# Tuning a helical minibinder against a sulfhydryl oxidase

The target is an arthropod sulfhydryl oxidase, or possibly one domain of it: MPGHSASDEDKPCRACSDFKTWAKKQNKVTFTSPNKQPSPRPKDCPLDKDEIGTATWGFLHSMASYYPKTPTNKQSEDMAKFFHIFAQFYPCEPCALDFQADLKKHPPRTESQDALAKWLCERHNTVNVKLGKPVFDCSKVHERWRDGWLDGSCD

The starting binder has 92 residues: NERERLLRELAALRRQQAQSQRNIQQVRAKIQALQAQIAAQEAAMGGGGSEAQQKALGVTQRKLRIAQRELGRDQADLAKIESEIRKVLAQL

In silico complex, binder last:
Amino acid sequence: MPGHSASDEDKPCRACSDFKTWAKKQNKVTFTSPNKQPSPRPKDCPLDKDEIGTATWGFLHSMASYYPKTPTNKQSEDMAKFFHIFAQFYPCEPCALDFQADLKKHPPRTESQDALAKWLCERHNTVNVKLGKPVFDCSKVHERWRDGWLDGSCD
Amino acid sequence: NERERLLRELAALRRQQAQSQRNIQQVRAKIQALQAQIAAQEAAMGGGGSEAQQKALGVTQRKLRIAQRELGRDQADLAKIESEIRKVLAQL
Repeated sequence: MPGHSASDEDKPCRACSDFKTWAKKQNKVTFTSPNKQPSPRPKDCPLDKDEIGTATWGFLHSMASYYPKTPTNKQSEDMAKFFHIFAQFYPCEPCALDFQADLKKHPPRTESQDALAKWLCERHNTVNVKLGKPVFDCSKVHERWRDGWLDGSCD
Repeated sequence: NERERLLRELAALRRQQAQSQRNIQQVRAKIQALQAQIAAQEAAMGGGGSEAQQKALGVTQRKLRIAQRELGRDQADLAKIESEIRKVLAQL
């Protein structure tokens, strides 16, 4: 969901005043001694912006891949409503506003599992392009989020 | 009128039931095809087989497991639709 990973320098961000810089570009001020690992925060701390984004994409893609192939009318209506409500409460105001605008232009396609999964993948790729990341092949969403790669690497 | 609304809802559920039944038959056909492919791959290997043949067999076996899980999900989806049909019929 986040569309503003470069916002440290360009735009105000409601949560960015508390955002710690942990990217690889900065000085390696870590507690990592001989273990060679970065000094990660304890797992029982609040999620930062990137962690929330990663968890959110993982949840949404999983939900889409397990959505019914032939949803009832009520299921289809509720799923569309879910995305509109989700966009109001996402805890990154610039991200939430971007997604709300994107939903107006590209309403959720809730008529089938494949339509929803592809729709979400396309929305995720819009964010990937803004961040300079590679575009994900949307024909692989079910392998990525539900079934595992056919080569067995997820076994 | 409420009876007309329920009858339209029932008709929509019946169409979704029929599509869900077709989904199940398509997955069952896929499972049968994958089982036949596995049998043919095993016969061609004669108990051994090249590294390439073993990798291909592994991919087909994974596809079979995926299809079997898909069948389970599609069956649950059909059961949900049939439950909704029963609820609408009880209101008529």

The site is mostly loop and spans two stretches of the target. One, around Y66 to T72, offers threonines, prolines and the positively charged K69. The other, from R146 to D155, places the hydrophobic L150 among acidic residues. The binder's first helix meets the first stretch, and its second helix reaches both.

All the structures here are computed predictions, and each outcome comes from scoring the modelled interface, not from an experiment. Every round mutates the best design so far, called the parent.

## 1. What does Q68K do?

The binder's Q68, on helix 2, has no steady contact with the target. With lysine there, predicted binding is about the same, and the parent stays. The lysine finds no partner either, which probably explains why the added charge matters so little.

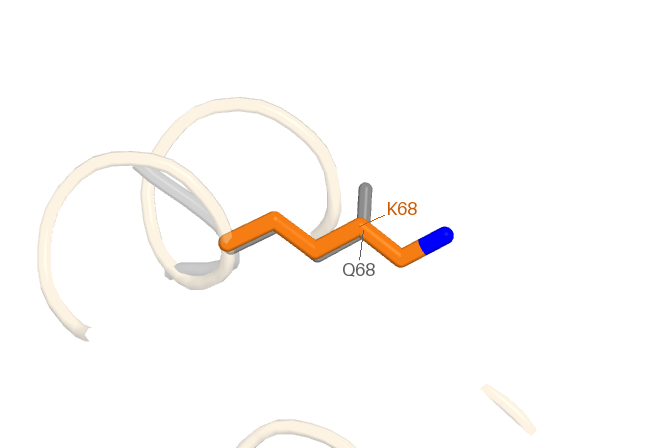
Q68K, with the old side chain gray and the new one orange; target residues, blue in these close-ups, are too distant to appear here. These views use one predicted model apiece and draw its polar contacts as dashes; the text counts only contacts that most of the models share.

## 2. How does I66Q compare?

The binder's I66, on helix 2, rests against the target's D147. Glutamine scores level with the parent and is not kept. It lies against the same aspartate, suggesting that this contact does not require a hydrophobic side chain.

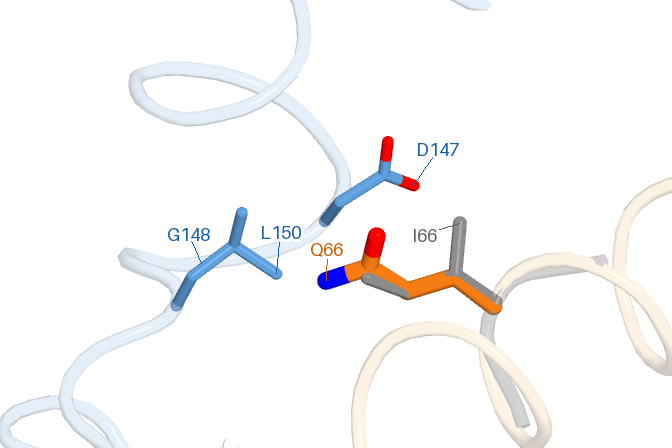
I66Q beside the target's D147, G148 and L150.

## 3. What happens with V27F?

V27, on the binder's helix 1, only grazes the target's K69. Phenylalanine is predicted to impair binding, so valine stays.

The ring makes no firmer contact with K69. Elsewhere, the binder's Q16 and N23 lose their contacts with the target's T70, while its E70 gains a salt bridge to the target's R146 but approaches the like-charged D147. The extra bulk may shift how the binder sits.

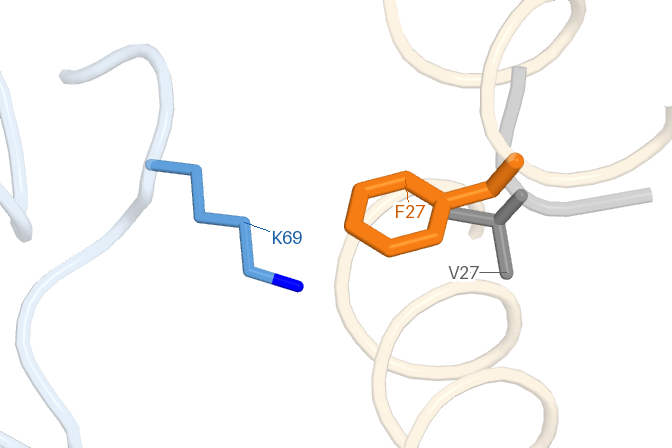
V27F near the target's K69.

## 4. Does V59L make a difference?

The binder's V59, on helix 2, just brushes the target's L150. Leucine leaves the modelled interaction essentially unchanged, and the parent stands. The longer side chain does settle against L150, but that contact apparently adds little.

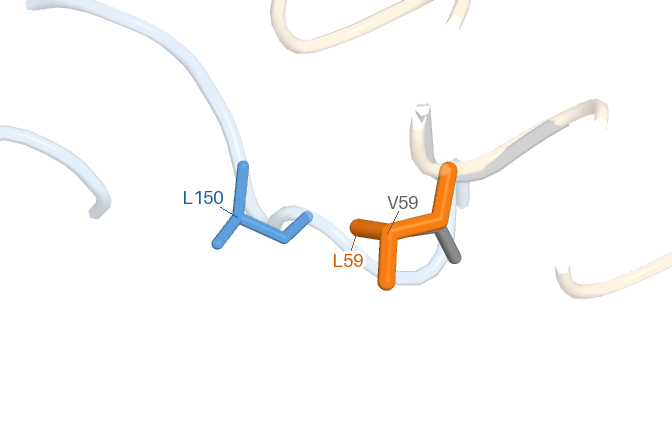
V59L next to the target's L150.

## 5. What do R8K and R69K do together?

The binder's R8, on helix 1, has no lasting target contact, and R69, on helix 2, barely reaches the target's D147. Predicted binding is stronger with the two lysines, and both are carried forward.

Neither lysine touches the target consistently. The contacts do not explain the gain, and neither mutation can be credited alone.

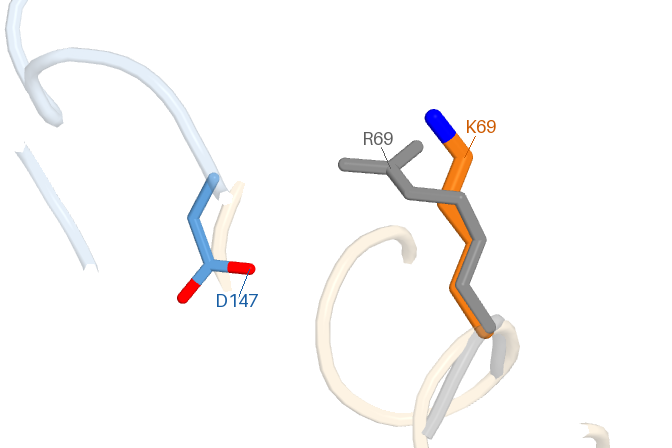
R69K with the target's D147.

## 6. How do R62Y and R73F fare?

Both positions lie on the binder's helix 2. R62 lies against the target's L150 and G152, hydrogen-bonds to the L150 backbone and forms a salt bridge with D155. R73 touches the target's Y66 and the like-charged R146. The double mutant scores far below the parent and is dropped.

Y62 touches G152 and D155 and hydrogen-bonds to the D147 backbone, but the salt bridge is gone, and both it and the binder's K63 lose L150. F73 retains only Y66. Losing the R62 network is a plausible cause, though R73F may share the blame.

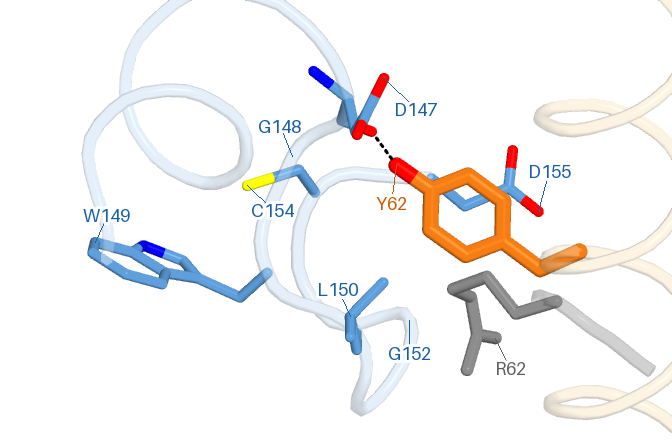
R62Y among target residues including D147, L150, G152 and D155.

## 7. What follows from D74Q?

The binder's D74, on helix 2, sits against the target's K69 in a salt bridge. With glutamine, the modelled interaction gets weaker, so aspartate stays.

The neutral Q74 hardly reaches K69, and the binder's E70 loses its bridge to that lysine too. A new hydrogen bond from the binder's D77 to the K69 backbone seems too little to replace two charge pairs.

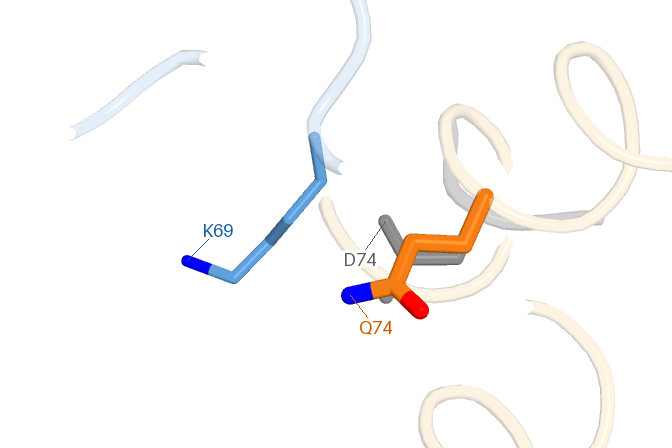
D74Q and the target's K69.

## 8. What is the effect of Q16K?

In this parent, Q16 on helix 1 touches the target's T70 and T72 and hydrogen-bonds to N73 and the P71 backbone. Lysine is predicted to improve binding and joins the parent.

K16 gives up the N73 bond but keeps the other contacts and also lies against P71. Its long, flexible chain may follow this loop more closely while still donating a hydrogen bond to the backbone.

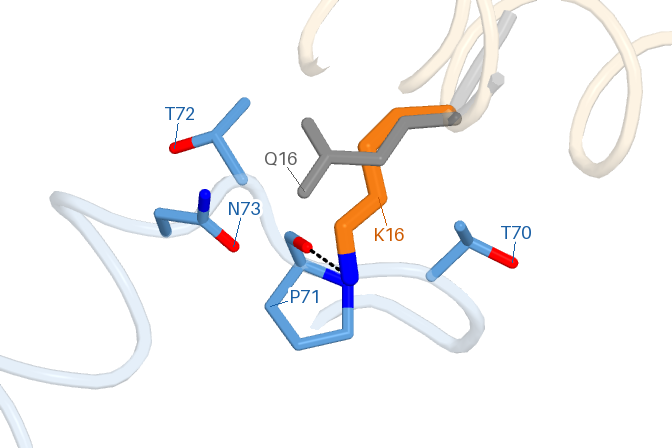
Q16K alongside the target's T70, P71, T72 and N73.

## 9. Where do K16E and D77F lead?

The binder's K16 spans the target's T70 to T72, while D77, on helix 2, touches the target's P68. By the model, this pair makes the design less likely to bind, and it is set aside.

F77 still meets P68, but E16 holds only T72. The binder's L13 also loses contact with T72, and its E70 and D74 fit less closely against the target's K69. Glutamate cannot donate lysine's hydrogen bond to P71, which may contribute, although the two mutations cannot be separated.

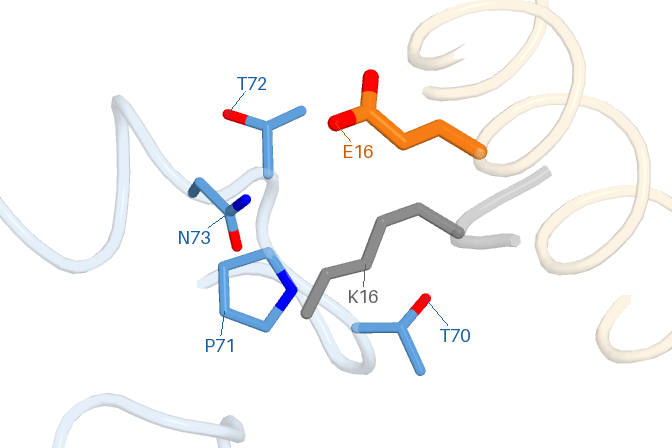
K16E with target residues T70 through N73.

## 10. Does R65Y change anything?

The binder's R65, on helix 2, makes only glancing contact with the target's D155. Predicted binding is much weaker with tyrosine, so arginine remains.

Y65 has no steady target contact, and the binder's K16 slips off the target's T72. Positive charge near the acidic loop may matter, but the contacts do not account for so large a drop.

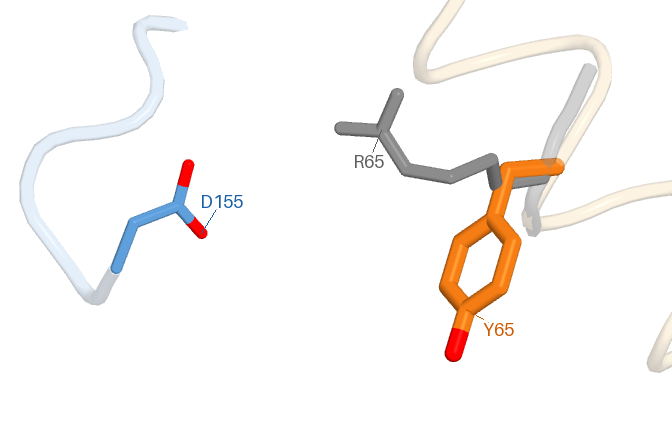
R65Y near the target's D155.

## 11. What comes of D74L with I81L?

On the binder's helix 2, D74 pairs with the target's K69, and I81 skims T70 and T72. The modelled interaction gets far weaker, and neither leucine is kept.

L74 touches K69 but cannot form a salt bridge, L81 remains marginal, and the binder's D77 gains a hydrogen bond to the K69 backbone. Together with round 7, this points to a need for negative charge at 74, though I81L could add to the loss.

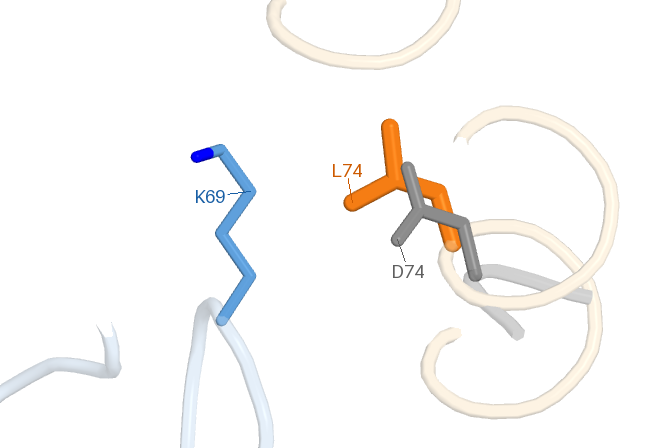
D74L beside the target's K69.

## 12. How does K80Y score?

The binder's K80, on helix 2, scarcely reaches the target's Q75. The tyrosine variant scores above the parent and replaces it.

Y80 rests against both T72 and Q75 of the target. Its broad ring probably offers them a steadier surface than a flexible lysine does.

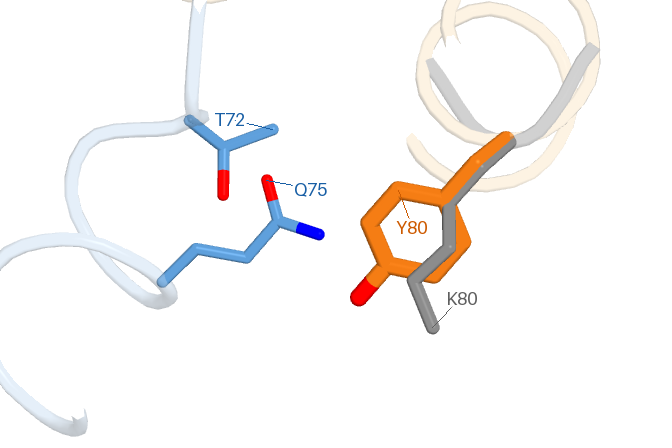
K80Y with the target's T72 and Q75.

## 13. What about Y80H?

This mutation replaces the binder's new tyrosine, which lies against the target's T72 and Q75. Predicted binding hardly changes, and Y80 stays.

Histidine trades that packing for a hydrogen bond to Q75. The two rings seem to offer different contacts of similar value.

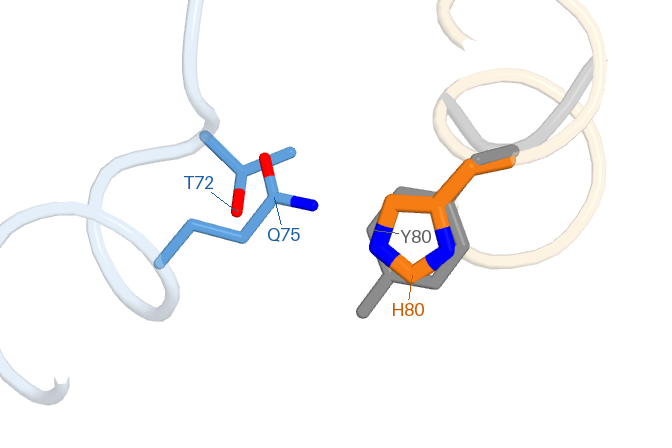
Y80H next to the target's T72 and Q75.

## 14. What happens when K16L meets R62L?

The binder's K16 hydrogen-bonds to the target's P71 backbone, while R62 bonds to the L150 backbone and pairs with D155. The two leucines are predicted to impair binding and are discarded.

L16 touches only T72, and L62 only L150. The binder's L13 and N23 lose contacts too, although its R65 picks up a salt bridge to D155 and its D77 bonds to the target's K69 backbone. Leucine's inability to make side-chain hydrogen bonds is a likely cause, with each position's share unknown.

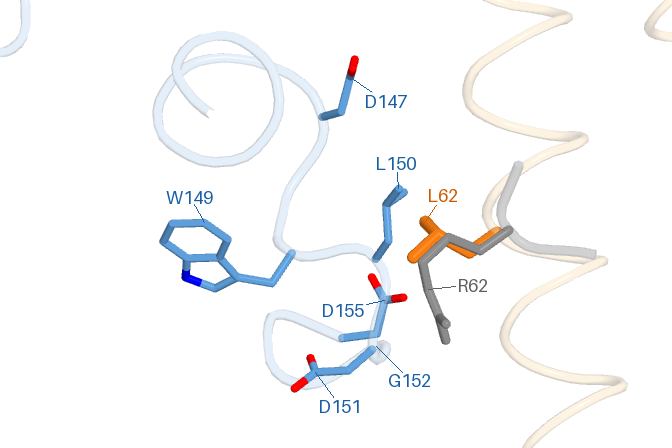
R62L amid target residues including D147, L150, G152 and D155.

## 15. How does N23F play out?

The binder's N23, on helix 1, touches the target's K69 and hydrogen-bonds to T70. Phenylalanine scores about the same as the parent, which is retained.

F23 keeps the K69 contact but loses the hydrogen bond, and the binder's E70 no longer packs against K69. New contacts may compensate: the binder's S20 and I81 meet the target's T70, and its D77 bonds to the K69 backbone.

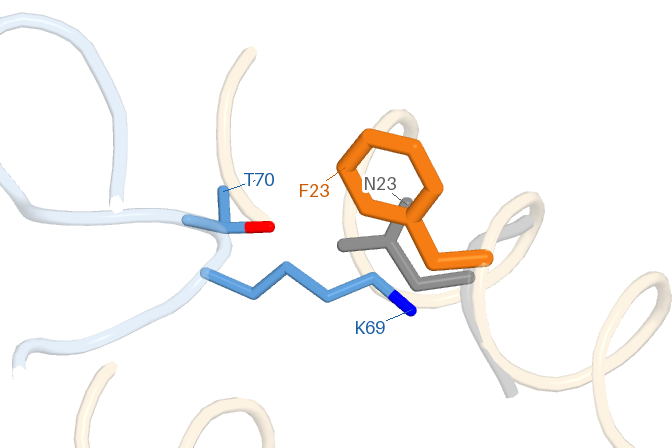
N23F by the target's K69 and T70.

## 16. What do A12Q and E70D bring?

The binder's A12, on helix 1, lightly touches the target's N73, and E70, on helix 2, lies against the target's K69 in a salt bridge. The pair leaves predicted binding about where it was, and neither mutation is adopted.

Q12 gains a hydrogen bond to N73. The shorter D70 keeps the salt bridge, but both it and the binder's N23 lose their packing against K69. These changes may offset each other, or each may matter little.

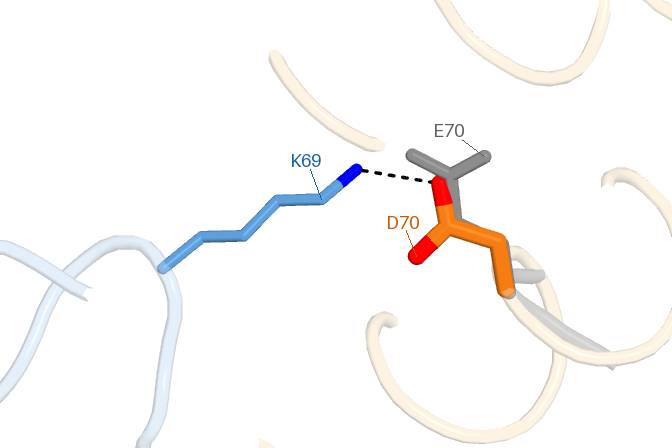
E70D with the target's K69.

## What this target wants from a binder

The best design carries R8K, Q16K, R69K and K80Y. Its predicted binding is far stronger than the starting design's, and the model is confident in its interface.

Its sequence is: NERERLLKELAALRRKQAQSQRNIQQVRAKIQALQAQIAAQEAAMGGGGSEAQQKALGVTQRKLRIAQKELGRDQADLAYIESEIRKVLAQL

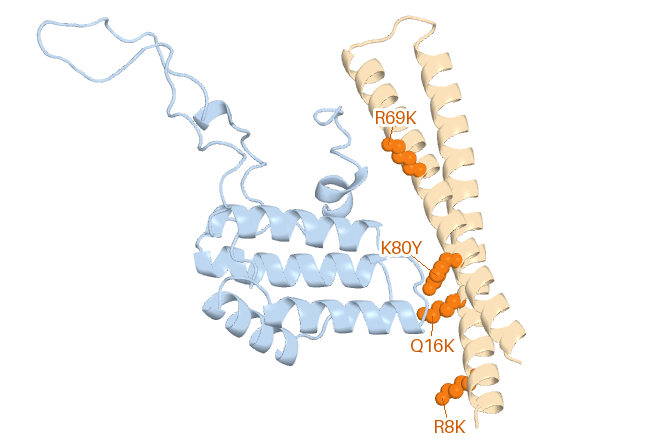
The final complex, with the target pale blue, the binder pale orange and the side chains that differ from the start as orange spheres.

Along the target's first stretch, the predictions favor a long hydrogen-bond donor at binder position 16, with lysine the best of those tried, and a ring at 80, either tyrosine or histidine. They also favor acidic side chains facing the target's K69: aspartate at binder position 74, and apparently either acid at 70.

At the second stretch, they favor keeping the binder's R62, which combines packing, a backbone hydrogen bond and a salt bridge to the target's D155, although it was only changed alongside other positions. The binder's R65 is also worth keeping despite its sparse contacts, and lysines at 8 and 69 are favored as a pair for reasons that remain unclear.

Binder positions 23, 59, 66 and 68 tolerate the replacements tried. The predictions argue against a bulky ring at 27, tyrosine at 65, a neutral residue at 74, and combinations that strip away the polar contacts of K16 or R62.